The binder covers a mostly helical surface of an ArsR family transcriptional regulator from Lactobacillaceae. The site offers several arginines, a lysine and histidines, along with a nonpolar patch and some acidic side chains. The binder is an antibody Fv with a heavy chain (HC) and a light chain (LC). All structures and binding effects described here are predicted by computation, and none is measured.

Target sequence: MEKERTLAAFAAVMPAFAIFQDARRQQLMTELCCKEELTVNELTATTSLSRPAVSHHLKLMLDAGVIKVRQVGVERRYSPNLAPVIAQLKELTTALES

Starting design: VH: QVQLKQSDAELVKPGASVKISCKASGYDFTDATDHWVKQKPEQGLDWIGYIYLLIGNPKYNEKFKDKVTLTADKSSSTASMHLNSLTSEDSAVYFCKREDEDGAYWGQGTTLTVSS VL: DILMTQSHKFMSTSVGDRVSITCKASQDIDDDLAWYQQKPGRSPKVLIYSASTRHTGVPDRFTGSGSGTDFTLTISNVQSEDLTDYFCQQDEQSKLTFGVGTKLELK

Computed backbone of the complex, before any changes:
């Protein structure tokens, strides 16, 4: 019934849907969910993509807020950041059910 | 072959606003980040910010955040930069730079002249 | 912010020579480094990205090397069309900074 709330809920979760439409980003996220933290080199080893291509996808995923990065010495370590996405999905479900 | 086409040169008065656009031709893709860069004559390059075309969320260099608004239209693969409250310090060539997994592409540049 | 330093604003060379242009980052940027060529009145053209990966269509006389903080663009067998400006760019966390450039001139 509340059109504005429902549209806002869709807009909030849409970045996550957009990011995960790509099967290569689904694979990268799956690897991150199975391990605590991975580097670009470790993630590249799990795919047929070049290191620059993996780095590009990780930058997109960071920008969308579905992963996070931590600097450890000279290494960048990536990990999932799914709690915000889950909260957004719950809000969308609530809006659609009202 | 991907080409980035920027909008035409602008001559405007101080205090005005302007919108500079950057559109891909050749094929339509949105899995790219569009950066904006300022270059004054005989000077280096100054990064303004970027926008991820697919999501439309901008990020700004702090020194430009009150001057610039970045937007994206993913259906047309077009990024736009809106500059407000123009002064002579805003006179420059402005470039869009689009990055994807295969590299980077630059538009031809848009010359902005702010003259009283 | 990460500062990119190109120590030589001008370098003199001759056609056929080998020249190396250097770029230093103020902190470790891994391999998030690109090299650009810019001719007067033109937009920049990408030569190298990810420190050492040659962009499509760029002649093999251009090579990039380095990682961390110290990076080099080497031009072997310099051609007359190579006598122009070169600058580096870092994109750590998608925040770009640029070197001020090195102008390659005829000796």
């Amino acid at each position: 019934m509340e059109k504005e709330r429902t549209l806002a809920a869709f807009a909030a979760v849409m970045p996550a849907f957009a990011i995960f439409q790509d099967a290569r980003r689904q694979q990268l996220m799956t690897e991150l969910c199975c391990k605590e933290e991975l580097t670009v080199n470790e993630l590249t080893a799990t795919t047929s993509l070049s290191r620059p291509a993996v780095s590009h996808h990780l930058k997109l995923m960071l920008d969308a807020g579905v992963i996070k990065v931590r600097q450890v010495g000279v290494e960048r370590r990536y990990s999932p950041n799914l709690a915000p996405v889950i909260a957004q999905l719950k809000e969308l479900t609530t809006a659609l059910e009202s | 072959q991907v080409q980035l086409k920027q909008s035409d040169a602008e001559l405007v008065k101080p205090g005005a606003s302007v919108k500079i656009s950057c559109k891909a031709s050749g094929y339509d893709f949105t899995d790219a980040t569009d950066h904006w860069v300022k270059q004054k004559p005989e000077q280096g390059l100054d990064w303004i910010g970027y926008i991820y075309l697919l999501i439309g969320n901008p990020k700004y260099n702090e020194k430009f955040k009150d001057k610039v608004t970045l937007t994206a239209d993913k259906s047309s693969s077009t990024a736009s930069m809106h500059l407000n409250s123009l002064t002579s310090e805003d006179s420059a060539v402005y470039f869009c730079k689009r990055e994807d997994e295969d590299g980077a592409y630059w538009g031809q540049g848009t010359t902005l002249t702010v003259s009283s | 912010d990460i500062l990119m330093t190109q120590s030589h604003k001008f370098m003199s060379t001759s056609v056929g020579d080998r020249v190396s242009i250097t770029c230093k980052a103020s902190q470790d940027i891994d391999d998030d480094l690109a090299w650009y060529q810019q001719k007067p009145g033109r937009s920049p053209k990408v030569l190298i990205y990810s420190a050492s990966t040659r962009h499509t269509g760029v002649p093999d006389r251009f090579t990039g090397s380095g990682s961390g903080t110290d990076f080099t663009l080497t031009i072997s067998n310099v051609q007359s069309e190579d006598l122009t400006d070169y600058f580096c760019q870092q994109d750590e966390q998608s925040k770009l900074t640029f070197g001020v450039g090195t102008k390659l001139e005829l000796k």

Numbering runs sequentially along each chain. Binder residues carry HC or LC, and unprefixed residues belong to the target. Each step is made on, and compared with, the incumbent, the best design so far.

What happens with HC I55->V? This CDR-H2 isoleucine rests against P15. Computed binding stays about level, so the starting design remains. Valine only grazes A18, which suggests that the contact with P15 contributes little here.

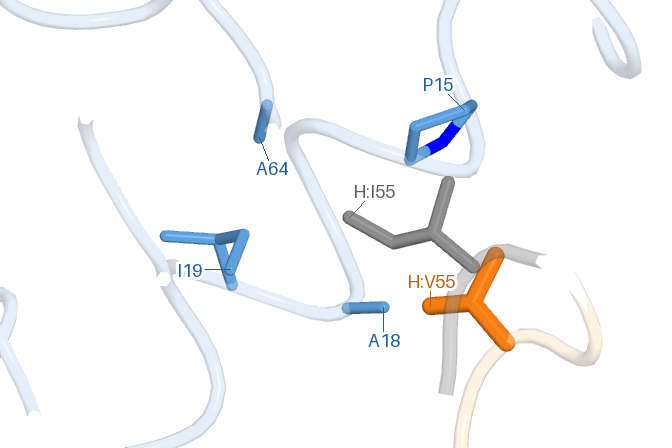
HC I55->V near P15, A18, I19 and A64, with the old side chain gray, the new one orange and target residues blue. In every panel, a dashed line is a polar contact in that particular model; some don't hold up in repeat predictions, and the text doesn't count them.

How do HC E101->R and LC S94->Y fare together? The CDR-H3 glutamate forms a salt bridge with R24, hydrogen-bonds to H57 and lies against A53 and H56, while the CDR-L3 serine has no lasting contact. The result is a large predicted loss, with no reliable placement on the target. Putting a positive charge beside R24 is a plausible cause, though the tyrosine may share the blame.

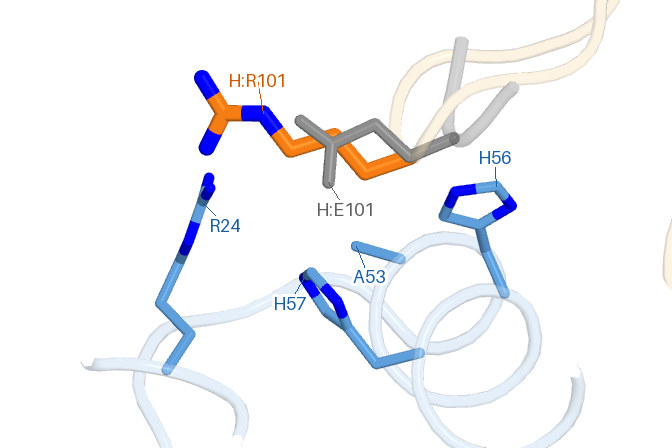
HC E101->R with R24, A53, H56 and H57.

What comes of HC Y52->I with LC D28->Y? The CDR-H2 tyrosine sits against I19 and L60, and the CDR-L1 aspartate touches V74. The pair brings a predicted gain and becomes the incumbent. HC I52 meets L60 and D63, and nearby HC L54 now reaches I19. LC Y28 lies against V74 and hydrogen-bonds to its backbone. A ring may suit valine better than a charge does, and isoleucine may fit the nonpolar patch more neatly, but neither swap is tested alone.

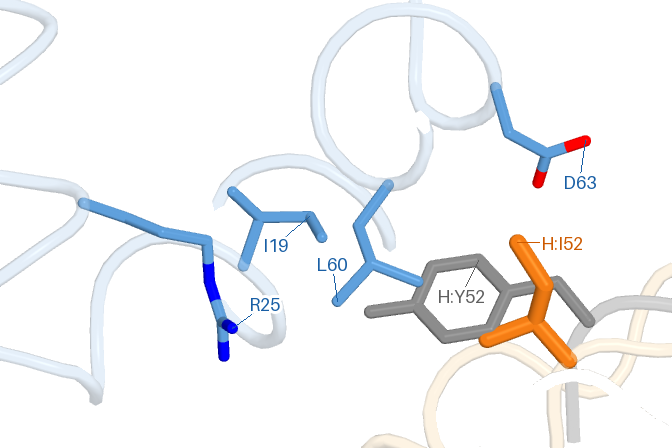
HC Y52->I with I19, R25, L60 and D63.

Does HC D102->E make a difference? This CDR-H3 aspartate has no steady partner on the target. Predicted binding hardly moves, and the swap is not kept. Glutamate finds no partner either, and HC L54 slips off I19 at no evident cost. Keeping the same charge away from the interface probably changes little.

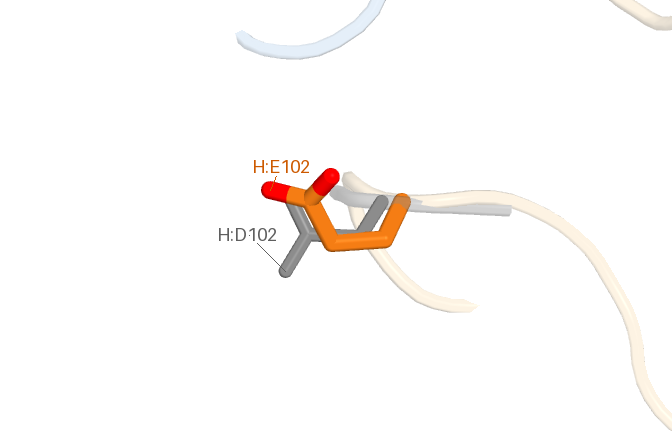
HC D102->E, with no target residue near enough to draw.

And HC E99->Y combined with LC S94->W? The CDR-H3 glutamate brushes H56, and the serine now brushes K59. Computed binding goes down. The tyrosine still only skims H56, while the tryptophan settles against K59 and L60, and HC L54 and HC I55 both leave I19. The added bulk may shift the binder, although the cost cannot be assigned to either swap.

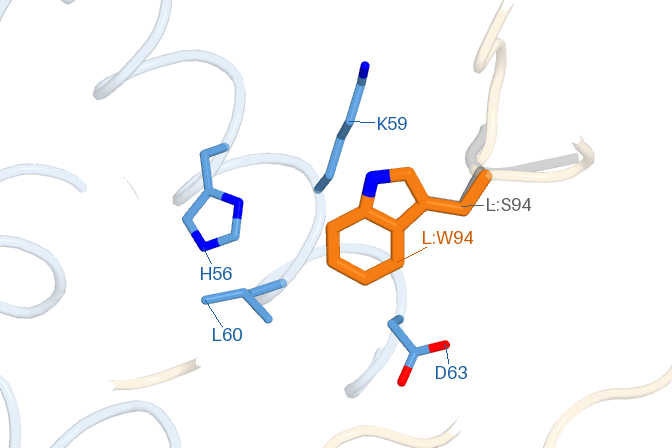
LC S94->W with H56, K59, L60 and D63.

What does LC S50->Y do? In CDR-L2, the serine rests on P52. The prediction is essentially unchanged, and the incumbent stays. Tyrosine keeps P52 and adds S55, while HC L54 loses I19. There seems to be room for a ring here, but little reward for it.

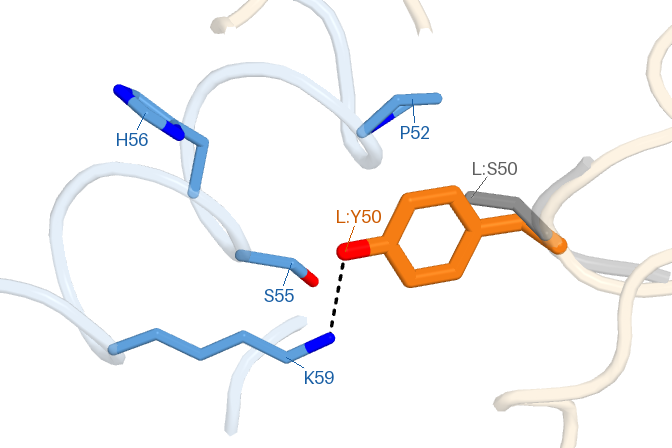
LC S50->Y with P52, S55, H56 and K59.

How about HC T33->S with HC L54->R? The CDR-H1 threonine lightly touches L60, and the CDR-H2 leucine covers A18 and I19. This step is computed to be strongly unfavorable, and its pose is too uncertain to read contacts from. Arginine plausibly suits the nonpolar patch poorly, especially with R25 nearby, but the threonine's lost methyl group could also matter.

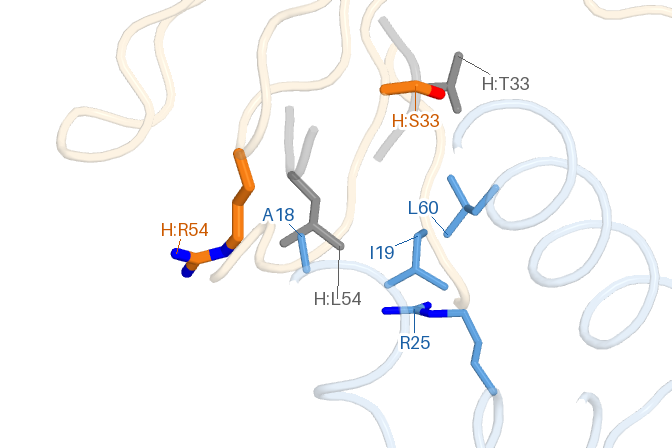
HC L54->R and HC T33->S laid onto the incumbent's pose, with A18, I19, R25 and L60.

Where do HC Y50->N and HC L54->N lead? The CDR-H2 tyrosine leans on D63 and hydrogen-bonds to it, and the leucine lies on A18 and I19. Computed binding falls sharply, and no dependable pose emerges. Asparagine may be too short to reach D63 and too polar to replace leucine. Both steps that make HC L54 polar fare badly, though each includes another swap.

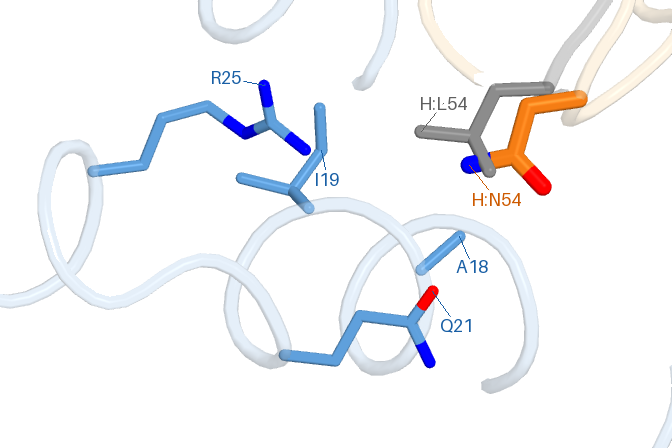
HC L54->N with A18, I19, Q21 and R25.

What follows from HC E101->V and LC E92->W? The HC glutamate engages R24, A53, H56 and H57, and the CDR-L3 glutamate forms a salt bridge with R76. A predicted loss follows. Valine touches H56 and H57 but gives up the salt bridge and hydrogen bond. Tryptophan lies against R76 and makes a backbone hydrogen bond with it, as neighboring LC contacts rearrange. Losing the acid at R24 is a likely cost, though the large ring may be one too.

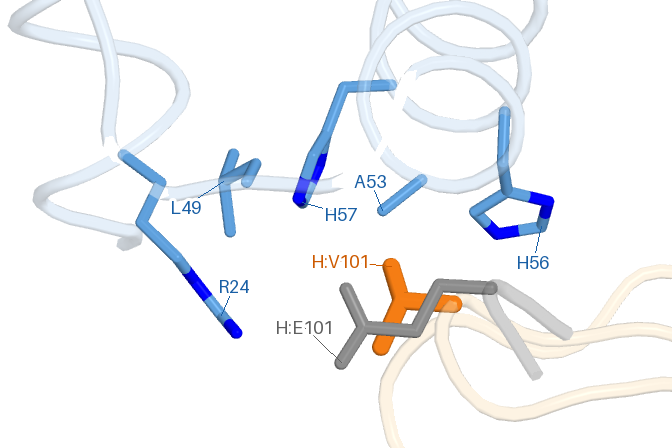
HC E101->V with R24, L49, A53, H56 and H57.

What about LC E92->L alone? Again, the outgoing glutamate is paired with R76. Computed binding goes up, making this the new incumbent. Leucine packs against R76, LC D32 trades its salt bridge with K59 for one with R51, and LC D91 gains a backbone hydrogen bond with K59. LC D30 loses its bridge to R76, and LC Y28 its hydrogen bond to V74. Arginine's hydrocarbon stem can pair with a nonpolar group, and removing a charge may ease crowding among the LC acids. Tryptophan accompanied the same rearrangement, so that shift alone does not ensure a gain.

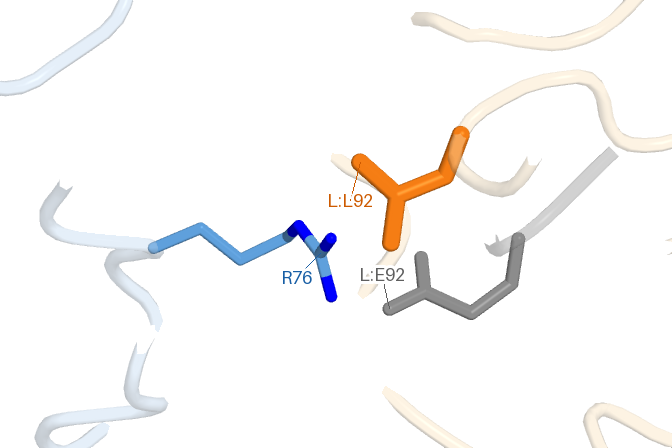
LC E92->L with R76.

What is the effect of HC G103->F? The glycine sits in CDR-H3 without steady target contact. The swap is computed to be unfavorable. Phenylalanine also misses the target, while HC D31 picks up L60, HC L54 loses I19 and HC I55 loses A64. The effect is probably indirect, since glycine allows loop shapes that other residues resist.

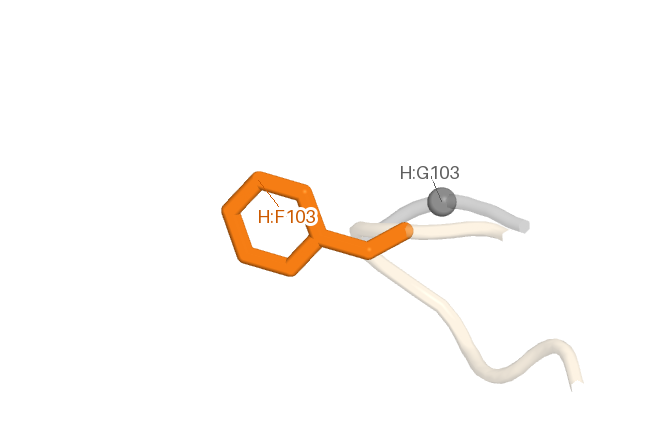
HC G103->F, with no target residue within drawing range.

How does HC D100->Y compare? This CDR-H3 aspartate just grazes H56. There is no clear predicted change, so the incumbent holds. Tyrosine grazes H56 too, and HC D31 gains contact with L60. Neither side chain appears to engage the target enough to matter.

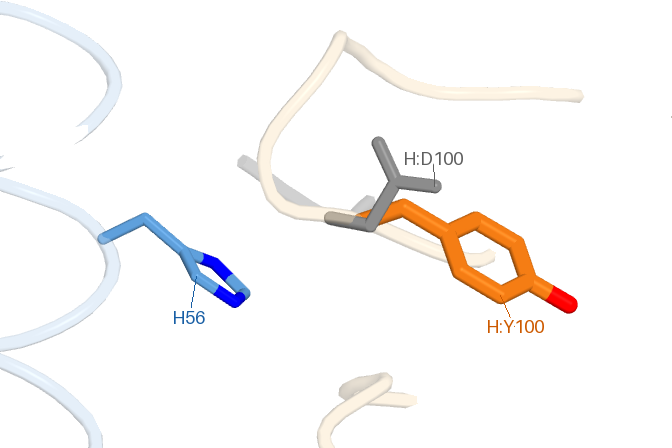
HC D100->Y with H56.

What do HC D31->E and LC Q93->E bring? The CDR-H1 aspartate forms a salt bridge with R25 and a backbone hydrogen bond with H56, close to the like charge of D22. The CDR-L3 glutamine skims K59 and R76. The step is computed to be favorable, and both swaps carry forward. HC E31 retains the aspartate's contacts, LC E93 forms a salt bridge with R76, and LC D91 forms one with K59, although HC L54 and HC I55 leave I19. The new charge pairs are a plausible explanation, but the swaps' separate contributions are unknown.

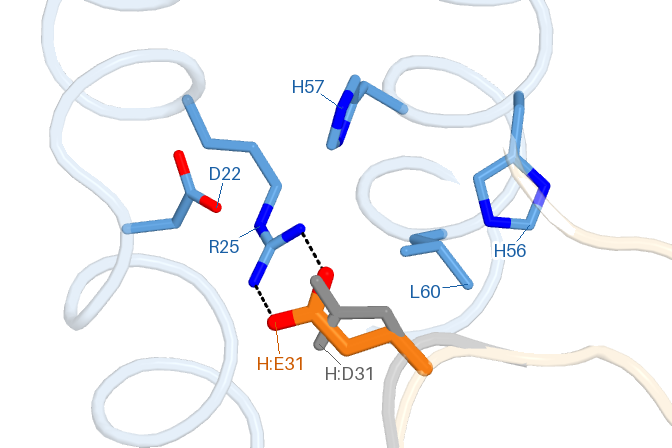
HC D31->E with D22, R25, H56, H57 and L60.

What does LC S94->P change? The serine makes only glancing contact with K59. Predicted binding drops. Proline sits more fully against K59, so the contacts do not explain the loss. It may constrain the loop carrying LC D91 and LC E93, and the aromatic replacements here, each paired with another swap, showed no predicted benefit either.

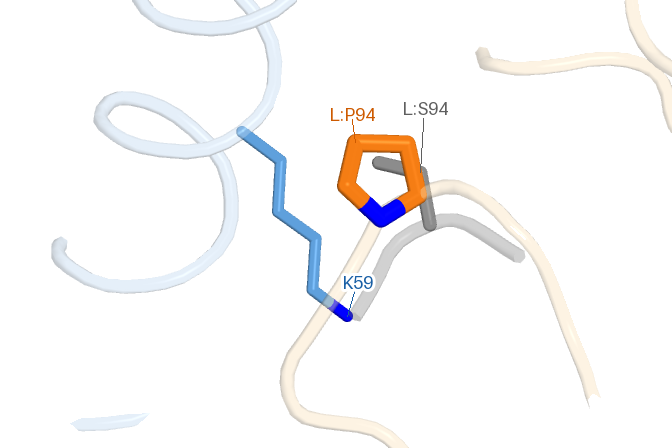
LC S94->P with K59.

And LC L92->P? The leucine lies along R76. This swap yields a predicted loss. Proline still touches R76, but LC D31 takes over the R51 salt bridge from LC D32, and LC E93 meets V69. The short, rigid ring may reshape CDR-L3 and cover the arginine less well.

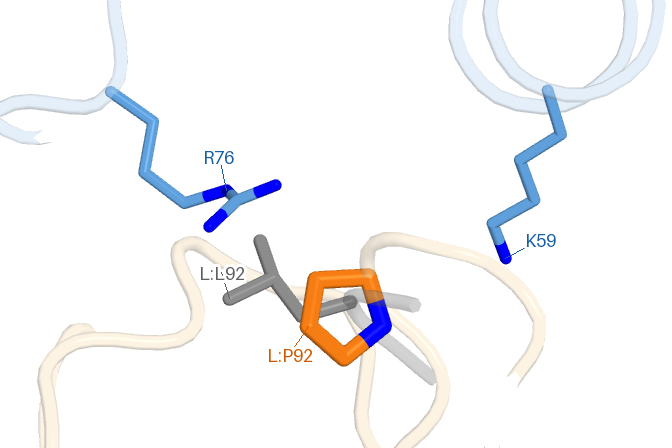
LC L92->P with K59 and R76.

How does LC L92->Y turn out? It replaces the same leucine against R76. Computed binding declines. Tyrosine keeps that contact and hydrogen-bonds to the V74 backbone, and LC D31 gains a salt bridge with R51. However, LC D91 loses its bridge to K59, HC E31 its backbone hydrogen bond with H56, and HC Y50 its packing against D63. The bulkier ring may nudge the whole binder out of position.

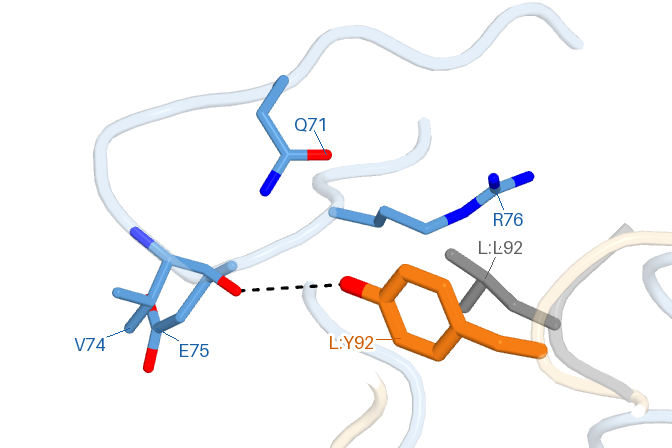
LC L92->Y with Q71, V74, E75 and R76.

What happens when HC D28->T accompanies LC S94->P? The CDR-H1 aspartate has no stable target contact, and the serine brushes K59. The predicted loss is large. Threonine makes no steady contact, and proline again presses on K59. Because proline alone cost less, HC D28->T seems to add to the damage. The contacts do not show why, though weaker long-range attraction to this basic surface is possible.

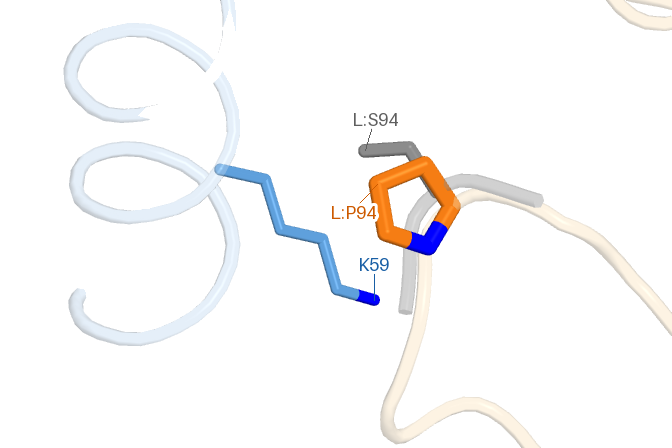
LC S94->P beside K59.

What results from HC T33->S with HC D100->Y? The threonine lightly touches H56 and L60, and the aspartate grazes H56. The combination is computed to be unfavorable. Serine no longer reaches L60, and tyrosine now lies against H56. HC E101 loses H56, HC Y50 stops packing on D63, and LC D91 loses its salt bridge with K59. Since HC D100->Y was neutral on an earlier incumbent, suspicion falls on the serine, though the swaps may interact.

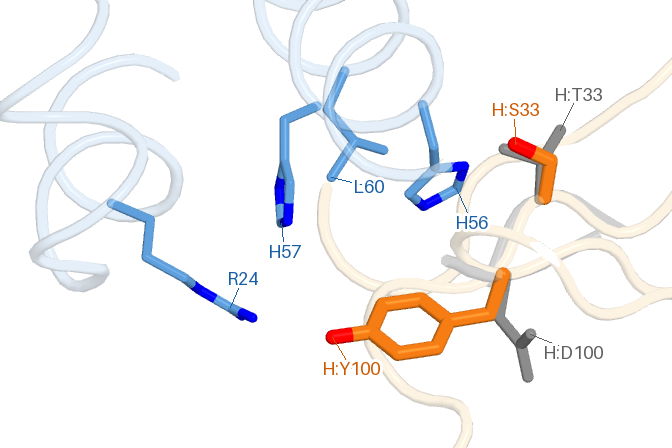
HC D100->Y and HC T33->S with R24, H56, H57 and L60.

The best design overall carries HC D31->E, HC Y52->I, LC D28->Y, LC E92->L and LC Q93->E. Its predicted binding is far better than that of the start, and its modelled interface is moderately confident.

Final design: VH: QVQLKQSDAELVKPGASVKISCKASGYDFTEATDHWVKQKPEQGLDWIGYIILLIGNPKYNEKFKDKVTLTADKSSSTASMHLNSLTSEDSAVYFCKREDEDGAYWGQGTTLTVSS VL: DILMTQSHKFMSTSVGDRVSITCKASQYIDDDLAWYQQKPGRSPKVLIYSASTRHTGVPDRFTGSGSGTDFTLTISNVQSEDLTDYFCQQDLESKLTFGVGTKLELK

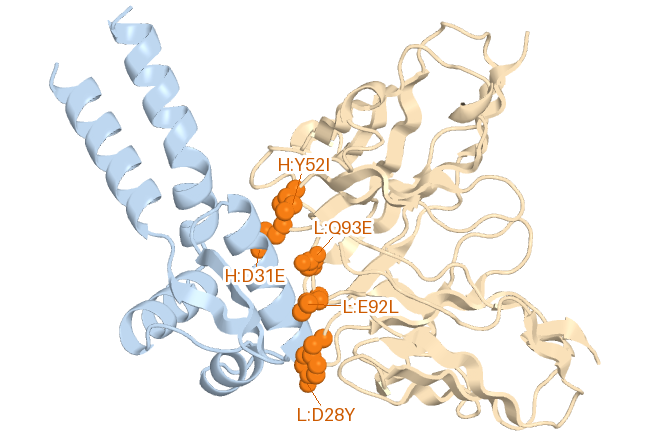
The final complex, with the target pale blue, the binder pale orange and side chains that differ from the start as orange spheres.

For this target, the predictions favor acids facing the basic residues: HC E101 at R24, HC E31 at R25, LC D30 and LC D32 at R51, LC D91 at K59 and LC E93 at R76. D63 takes a hydrogen bond from HC Y50 and a salt bridge from HC K59. Aliphatic side chains at HC 52, HC 54 and HC 55 cover P15, A18, L60 and A64, while LC Y28 covers V74. Against R76, LC 92 does best with a medium-sized, flexible, nonpolar leucine.

The predictions disfavor proline at LC 92 or LC 94, tyrosine at LC 92 and phenylalanine in place of HC G103. Paired swaps also caution, less conclusively, against removing the acid at HC 101 or HC 28, making HC 54 polar, shortening HC Y50 or HC T33, and placing large rings at LC 94.